Nanobody design against Diphthamide biosynthesis protein 3

The target is Diphthamide biosynthesis protein 3: MSYDDVEIEDMEWNEELQAYTYPCPCGDLFQITKDDLKLGEEIARCPSCSLYITVIYNIEDFSDHNRNNKPLQPSNPQSLTVA

The starting nanobody, numbered sequentially along its chain: QVQLVETGGGLVQAGGSLRLSCATSGFISNIKIEGWYRQAPGKERELVASIDSKGRTFYADSVKGRFTISRDNAKNTISLEMNSLKPDDTAVYYCNIKSWRGRYTDNWGQGTQVTVSS

Computed backbone of the complex, before any changes:
């Protein structure tokens, strides 16, 4: 059973781990990598204990870059600015 | 700013009991987890017990059944009831509050010594 449901906006990005982290009651951190999020994974696990959380997020924010999958937005729109 | 002050440490015989308290001054918004850690000489600091914002508790295996963490929101305190103390429980005990303000921040107390004689 998941310890909690956590919005990804309440998790901290960790550049060294390339993962979002959230405090575990055991004193360690729940972790879920950006790569796992891109694959649709929702479970962030603690490396020190058996607890896990369910991460609530929009997979489109991580799949192939949301801006990457749109017709090249900005670098083009605006164009308006030098790219 | 938050100031955390631990009280209740001291010397006690094996099998005895102590109650630690951690008073929090000031206001902390968005507290996620509060807890007690300990550090014995030559060892790394380890979590002893924690309590989250919903009142759920976690205990290190070495203290389960002997220690109880509790929180009194009206007094802004967390406590650790320590029963059946063993010499291996000898350590400096620290209270800790983790809060969220765009990143998780740990607030630590200065620590209180607990010494359990055999």
């Amino acid at each position: 059973m998941s310890y909690d449901d956590v919005e990804i906006e309440d998790m901290e990005w960790n550049e060294e781990l390339q993962a979002y982290t959230y405090p575990c009651p055991c004193g360690d951190l729940f972790q879920i990598t950006k790569d796992d999020l891109k694959l649709g994974e929702e479970i962030a696990r603690c490396p020190s204990c058996s607890l896990y959380i369910t991460v609530i997020y929009n997979i489109e924010d991580f799949s192939d870059h949301n801006r990457n999958n749109k017709p090249l937005q900005p670098s083009n729109p605006q164009s308006l600015t030098v790219a | 700013q938050v100031q955390l002050v631990e009280t209740g440490g001291g010397l006690v015989q094996a099998g005895g009991s102590l109650r630690l308290s951690c008073a929090t001054s000031g206001f902390i918004s968005n507290i996620k987890i509060e807890g007690w850690y300990r550090q014995a000489p030559g060892k790394e600091r380890e979590l002893v017990a924690s309590i989250d914002s919903k009142g759920r508790t976690f205990y290190a295996d070495s203290v389960k059944g002997r220690f109880t963490i509790s929180r009194d929101n009206a007094k802004n305190t967390i406590s650790l009831e320590m029963n059946s103390l063993k010499p291996d429980d000898t350590a400096v005990y620290y209270c800790n509050i983790k809060s969220w303000r765009g990143r998780y921040t740990d607030n630590w107390g200065q620590g209180t010594q607990v010494t359990v004689s055999s």

All structures and gains or losses in binding are computed predictions, unconfirmed by measurement.

Problem: In CDR2, the binder's Arg56 packs against target Tyr3, hydrogen-bonds to its backbone and forms a salt bridge with target Asp4. What does R56E do?

Solution: It is expected to hurt badly. No reliable pose emerges, perhaps partly because glutamate brings a negative charge toward Asp4.

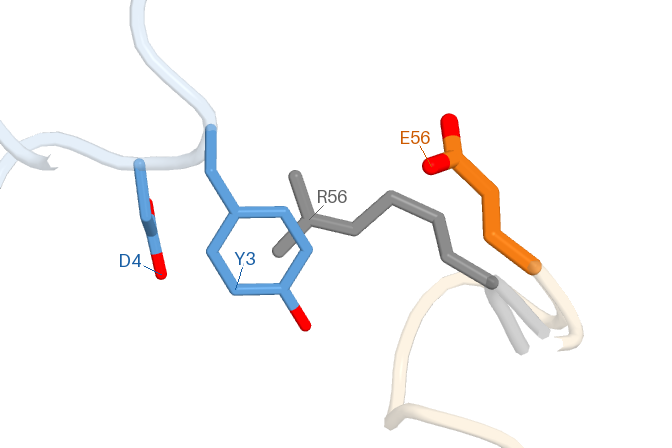
R56E beside target Tyr3 and Asp4, with the old side chain gray, the new one orange and target residues blue. These views use one predicted model apiece and draw its polar contacts as dashes; the text goes by what most predictions agree on, which may be fewer bonds.

Problem: Also in CDR2, Ser50 hydrogen-bonds to the backbone of target Pro25, Asp52 hydrogen-bonds to target Tyr3, and Phe58 rests on target Pro25 and Cys26. How does S50H/D52Y/F58W fare?

Solution: A large loss is expected, and the binder's placement becomes uncertain. Three bigger side chains may crowd this patch, though none can be blamed individually.

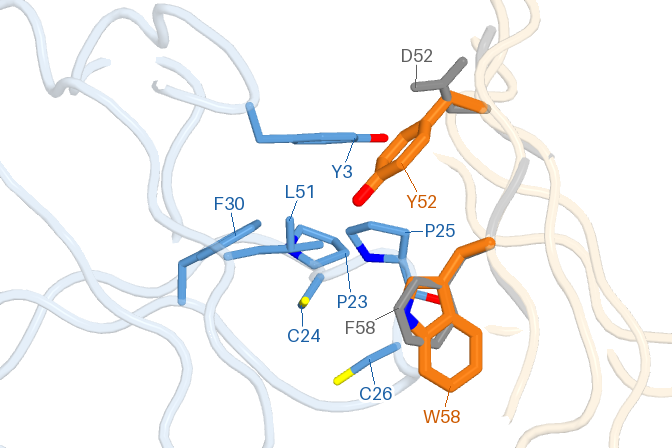
F58W and D52Y laid onto the earlier pose, near target Tyr3, Pro25 and Cys26.

Problem: Can leucine, through R56L, replace the arginine that holds target Tyr3 and Asp4?

Solution: This is expected to hurt severely, leaving no dependable pose. Leucine gives up the polar contacts and may offer too little surface in return.

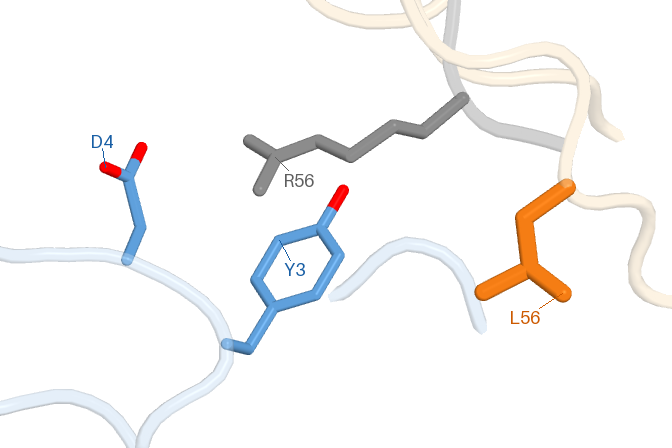
R56L with target Tyr3 and Asp4.

Problem: In CDR3, Tyr104 packs on target Tyr22 and Pro23, hydrogen-bonds to the backbone of target Asp10, and bonds through its own backbone to target Glu12. What follows from Y104M?

Solution: The change is expected to hurt. Met104 keeps Glu12 and Pro23 but loses Asp10 and Tyr22. Binder Lys98 also leaves Pro23, while binder Ile33 gains target Pro25. A flexible chain probably fills this site less well than a ring.

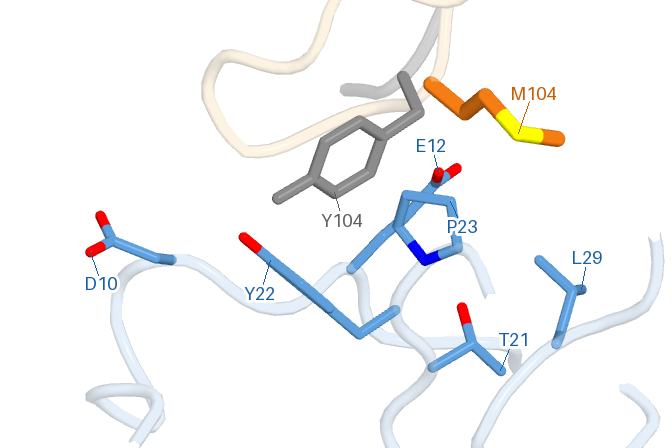
Y104M among target Asp10, Glu12, Tyr22 and Pro23.

Problem: Ile33 in CDR1 touches target Pro23, Ser50 bonds to target Pro25, and Arg56 holds target Tyr3 and Asp4. What about I33V/S50I/R56L?

Solution: The trio is expected to hurt greatly and yields no trustworthy pose. R56L does that alone, so we learn little about the other two changes.

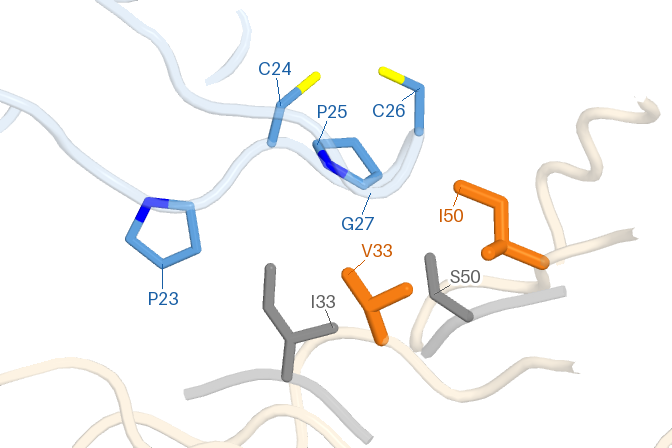
I33V and S50I near target Pro23, Pro25 and Cys26.

Problem: What if I33L alone rearranges the side chain resting on target Pro23?

Solution: It is expected to help, and this becomes the running best. Leu33 packs on target Pro25 instead. Leucine branches farther from the backbone, which may suit that proline's nonpolar ring.

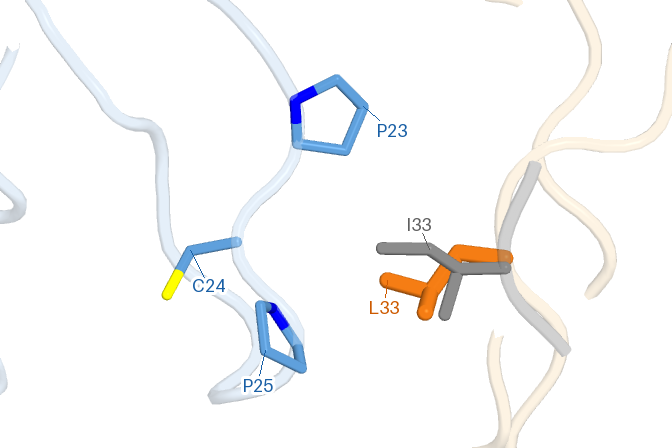
I33L beside target Pro23, Cys24 and Pro25.

Problem: Binder Tyr104 now packs on target Glu12, Tyr22 and Pro23, with its bonds to Asp10 and Glu12 intact. Does Y104I suit this site?

Solution: Expect it to hurt considerably. Ile104 retains only the backbone bond to Glu12 and the packing on Pro23. A short, branched side chain apparently cannot span the site.

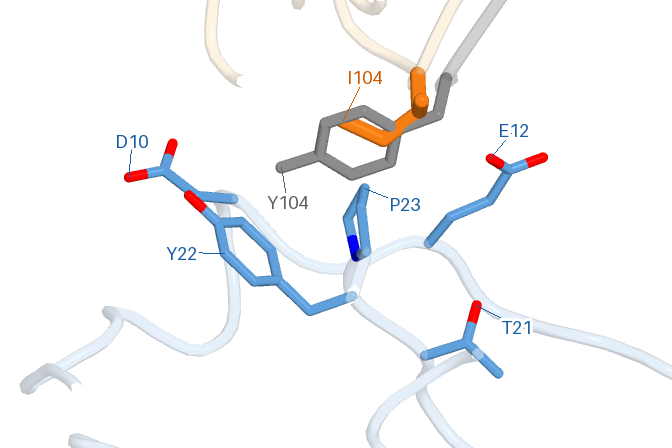
Y104I with target Asp10, Glu12, Tyr22 and Pro23.

Problem: Y104F removes only the hydroxyl from the tyrosine that bonds to target Asp10 and lies against Glu12, Tyr22 and Pro23. Which way does it go?

Solution: This change is expected to help and joins I33L in the running best. Phe104 loses the Asp10 bond but keeps everything else. The ring seems to be what matters, and the hydroxyl's bond may not repay the cost of shedding water.

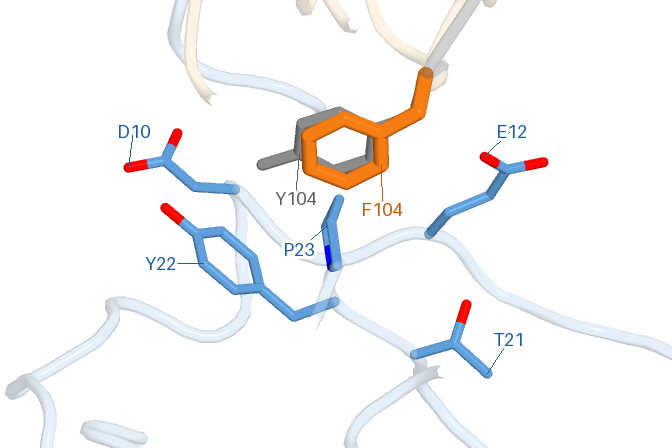
Y104F near target Asp10, Glu12, Tyr22 and Pro23, with the old binder laid onto the new pose.

Problem: In CDR1, Phe27 and Ser29 make no lasting target contact, while Leu33 rests on target Pro25. What does F27Y/S29R/L33V bring?

Solution: Together they are expected to hurt substantially. The pose moves, Val33 only grazes target Pro23, and Tyr27 and Arg29 find no stable partner. Lost Pro25 packing is a plausible cause, but this step does not isolate it.

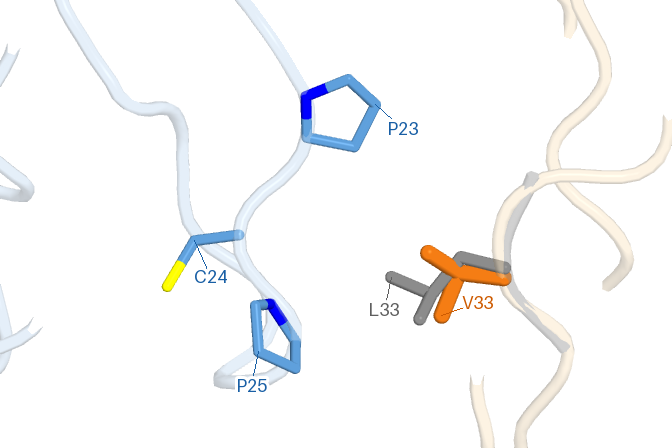
L33V beside target Pro23, Cys24 and Pro25.

Problem: Trp100 in CDR3 lies across target Asp10, Met11 and Glu12. How does another aromatic compare, in W100Y?

Solution: The swap is expected to hurt. Tyr100 keeps Asp10, bonds to the backbone of target Glu9 and touches target Pro74, but leaves Met11 and Glu12. Tryptophan's broader surface probably covers this stretch better.

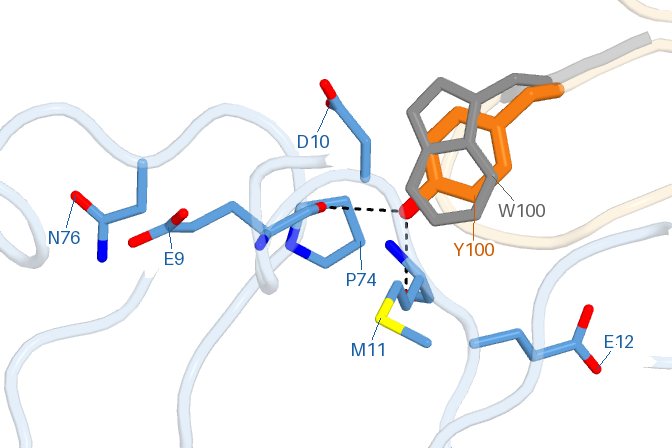
W100Y with target Glu9, Asp10, Met11, Glu12 and Pro74.

Problem: Binder Phe104 packs on target Glu12, Tyr22 and Pro23 and has a backbone bond to Glu12. What happens with F104M?

Solution: It is expected to hurt a great deal. Met104 reaches Tyr22 and Pro23 but loses both Glu12 contacts, and binder Phe58 trades target Cys26 for Tyr3 and Leu51. Again, a rigid ring seems to seat CDR3 better.

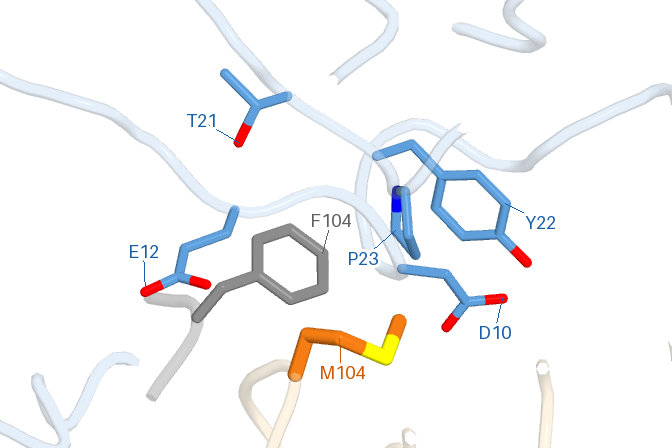
F104M among target Glu12, Tyr22 and Pro23.

Problem: Binder Leu33 touches target Pro25, Arg56 holds Tyr3 and Asp4, and Phe58 covers Pro25 and Cys26. Where does L33M/R56N/F58P lead?

Solution: The set is expected to hurt heavily, with no convincing pose. It alters three contacts at once, and proline may distort the binder's strand, so the cause stays open.

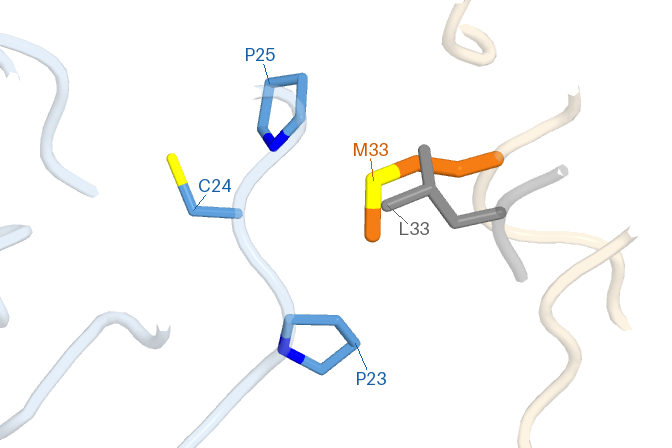
L33M near target Pro23, Cys24 and Pro25.

Problem: What does R56Y make of the binder arginine's hold on target Tyr3 and Asp4?

Solution: Little difference is expected, and the running best keeps arginine. Tyr56 drops the hydrogen bond and salt bridge but packs on Tyr3 and target Pro25. A broad ring apparently compensates where glutamate and leucine do not.

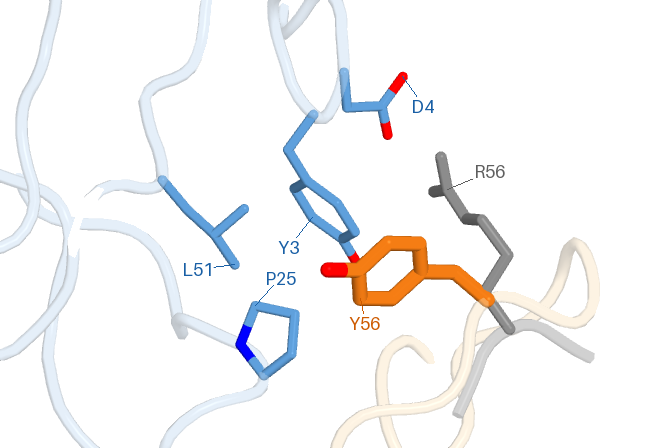
R56Y with target Tyr3, Asp4, Pro25 and Leu51.

Problem: Binder Ser29 and CDR3's Arg101 have no steady partners, while Ser50 bonds to target Pro25. What comes of S29Y/S50W/R101P?

Solution: We expect this to hurt sharply, and no firm pose is found. Tryptophan may not fit in serine's place, or proline may bend CDR3; the step cannot separate these.

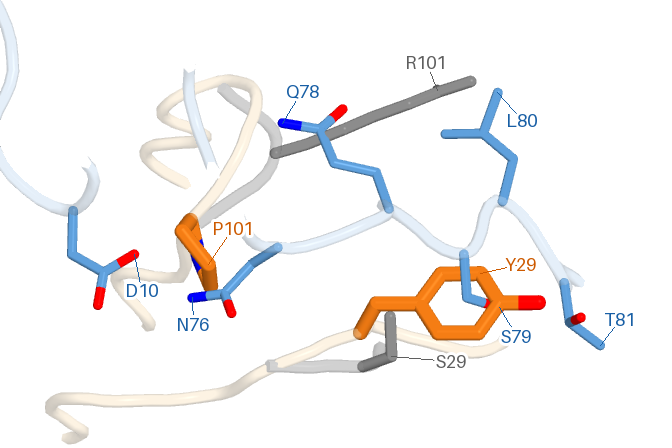
R101P and S29Y laid onto the earlier pose, with target Asp10, Gln78 and Leu80.

Problem: Can W100L stand in for the binder tryptophan over target Asp10, Met11 and Glu12?

Solution: Leucine is expected to hurt. It touches only Asp10, the pose shifts, and binder Phe104 loses Glu12. This suggests that tryptophan also steadies neighboring contacts.

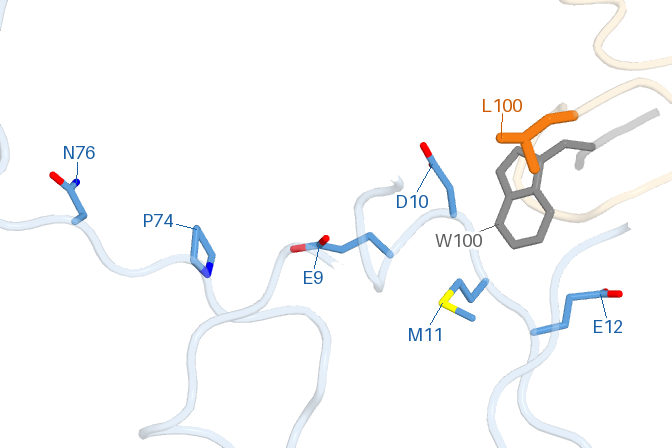
W100L beside target Asp10, Met11 and Glu12.

Problem: Binder Arg101 makes no persistent target contact. Does R101K matter?

Solution: Binding is expected to stay about the same, so the running best stands. Lysine keeps the charge and likewise finds no partner.

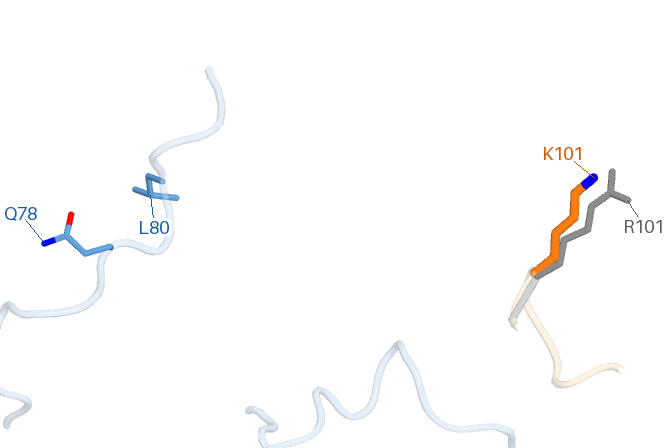
R101K with target Gln78 and Leu80.

Problem: Arg56 holds target Tyr3 and Asp4, while in CDR3 Lys98 touches target Pro23 and Thr105 has no regular contact. How does R56Y/K98I/T105I fare?

Solution: The combination is expected to help, and all three changes are kept. In a shifted pose, Tyr56 packs on target Tyr3, Pro25 and Leu51, Ile98 stays on Pro23, and Ile105 remains unengaged. Binder Asp52 adds packing on Tyr3, and Phe104 on target Met11. Nonpolar isoleucine may suit Pro23 better than lysine, but since R56Y alone is neutral and the others are untested singly, the credit is shared.

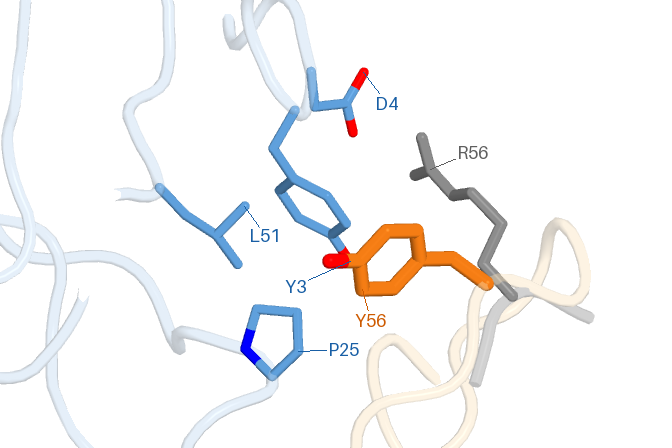
R56Y with target Tyr3, Asp4, Pro25 and Leu51.

The overall best carries I33L/R56Y/K98I/Y104F/T105I and is predicted to bind far better than the start, with a confidently modelled interface: QVQLVETGGGLVQAGGSLRLSCATSGFISNIKLEGWYRQAPGKERELVASIDSKGYTFYADSVKGRFTISRDNAKNTISLEMNSLKPDDTAVYYCNIISWRGRFIDNWGQGTQVTVSS

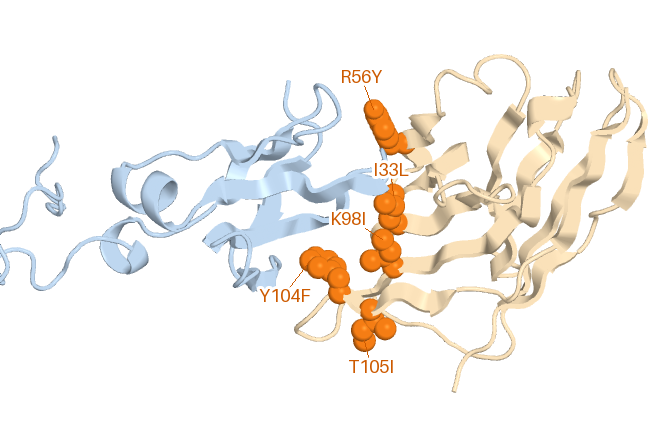
The final complex, with the target pale blue, the binder pale orange and side chains that differ from the start as orange spheres.

What does this target want? The predictions favor nonpolar cover over its stretch from Tyr22 to Gly27, supplied by binder Leu33, framework Leu47, Phe58, Ile98 and Phe104. Against the target's Asp10 to Glu12, they favor broad rings: tryptophan at binder position 100 and phenylalanine at 104, whose backbone also bonds to Glu12. Near target Tyr3, position 56 accepts arginine or tyrosine. The best design also retains polar links from Ser50 to target Pro25, Asp52 to Tyr3 and Lys54 to Asp4, though none is tested alone.

The predictions argue against glutamate or leucine at 56, smaller side chains at 100, and non-aromatic ones at 104. Bulkier residues at 50 also warrant caution, although they appear only alongside other changes.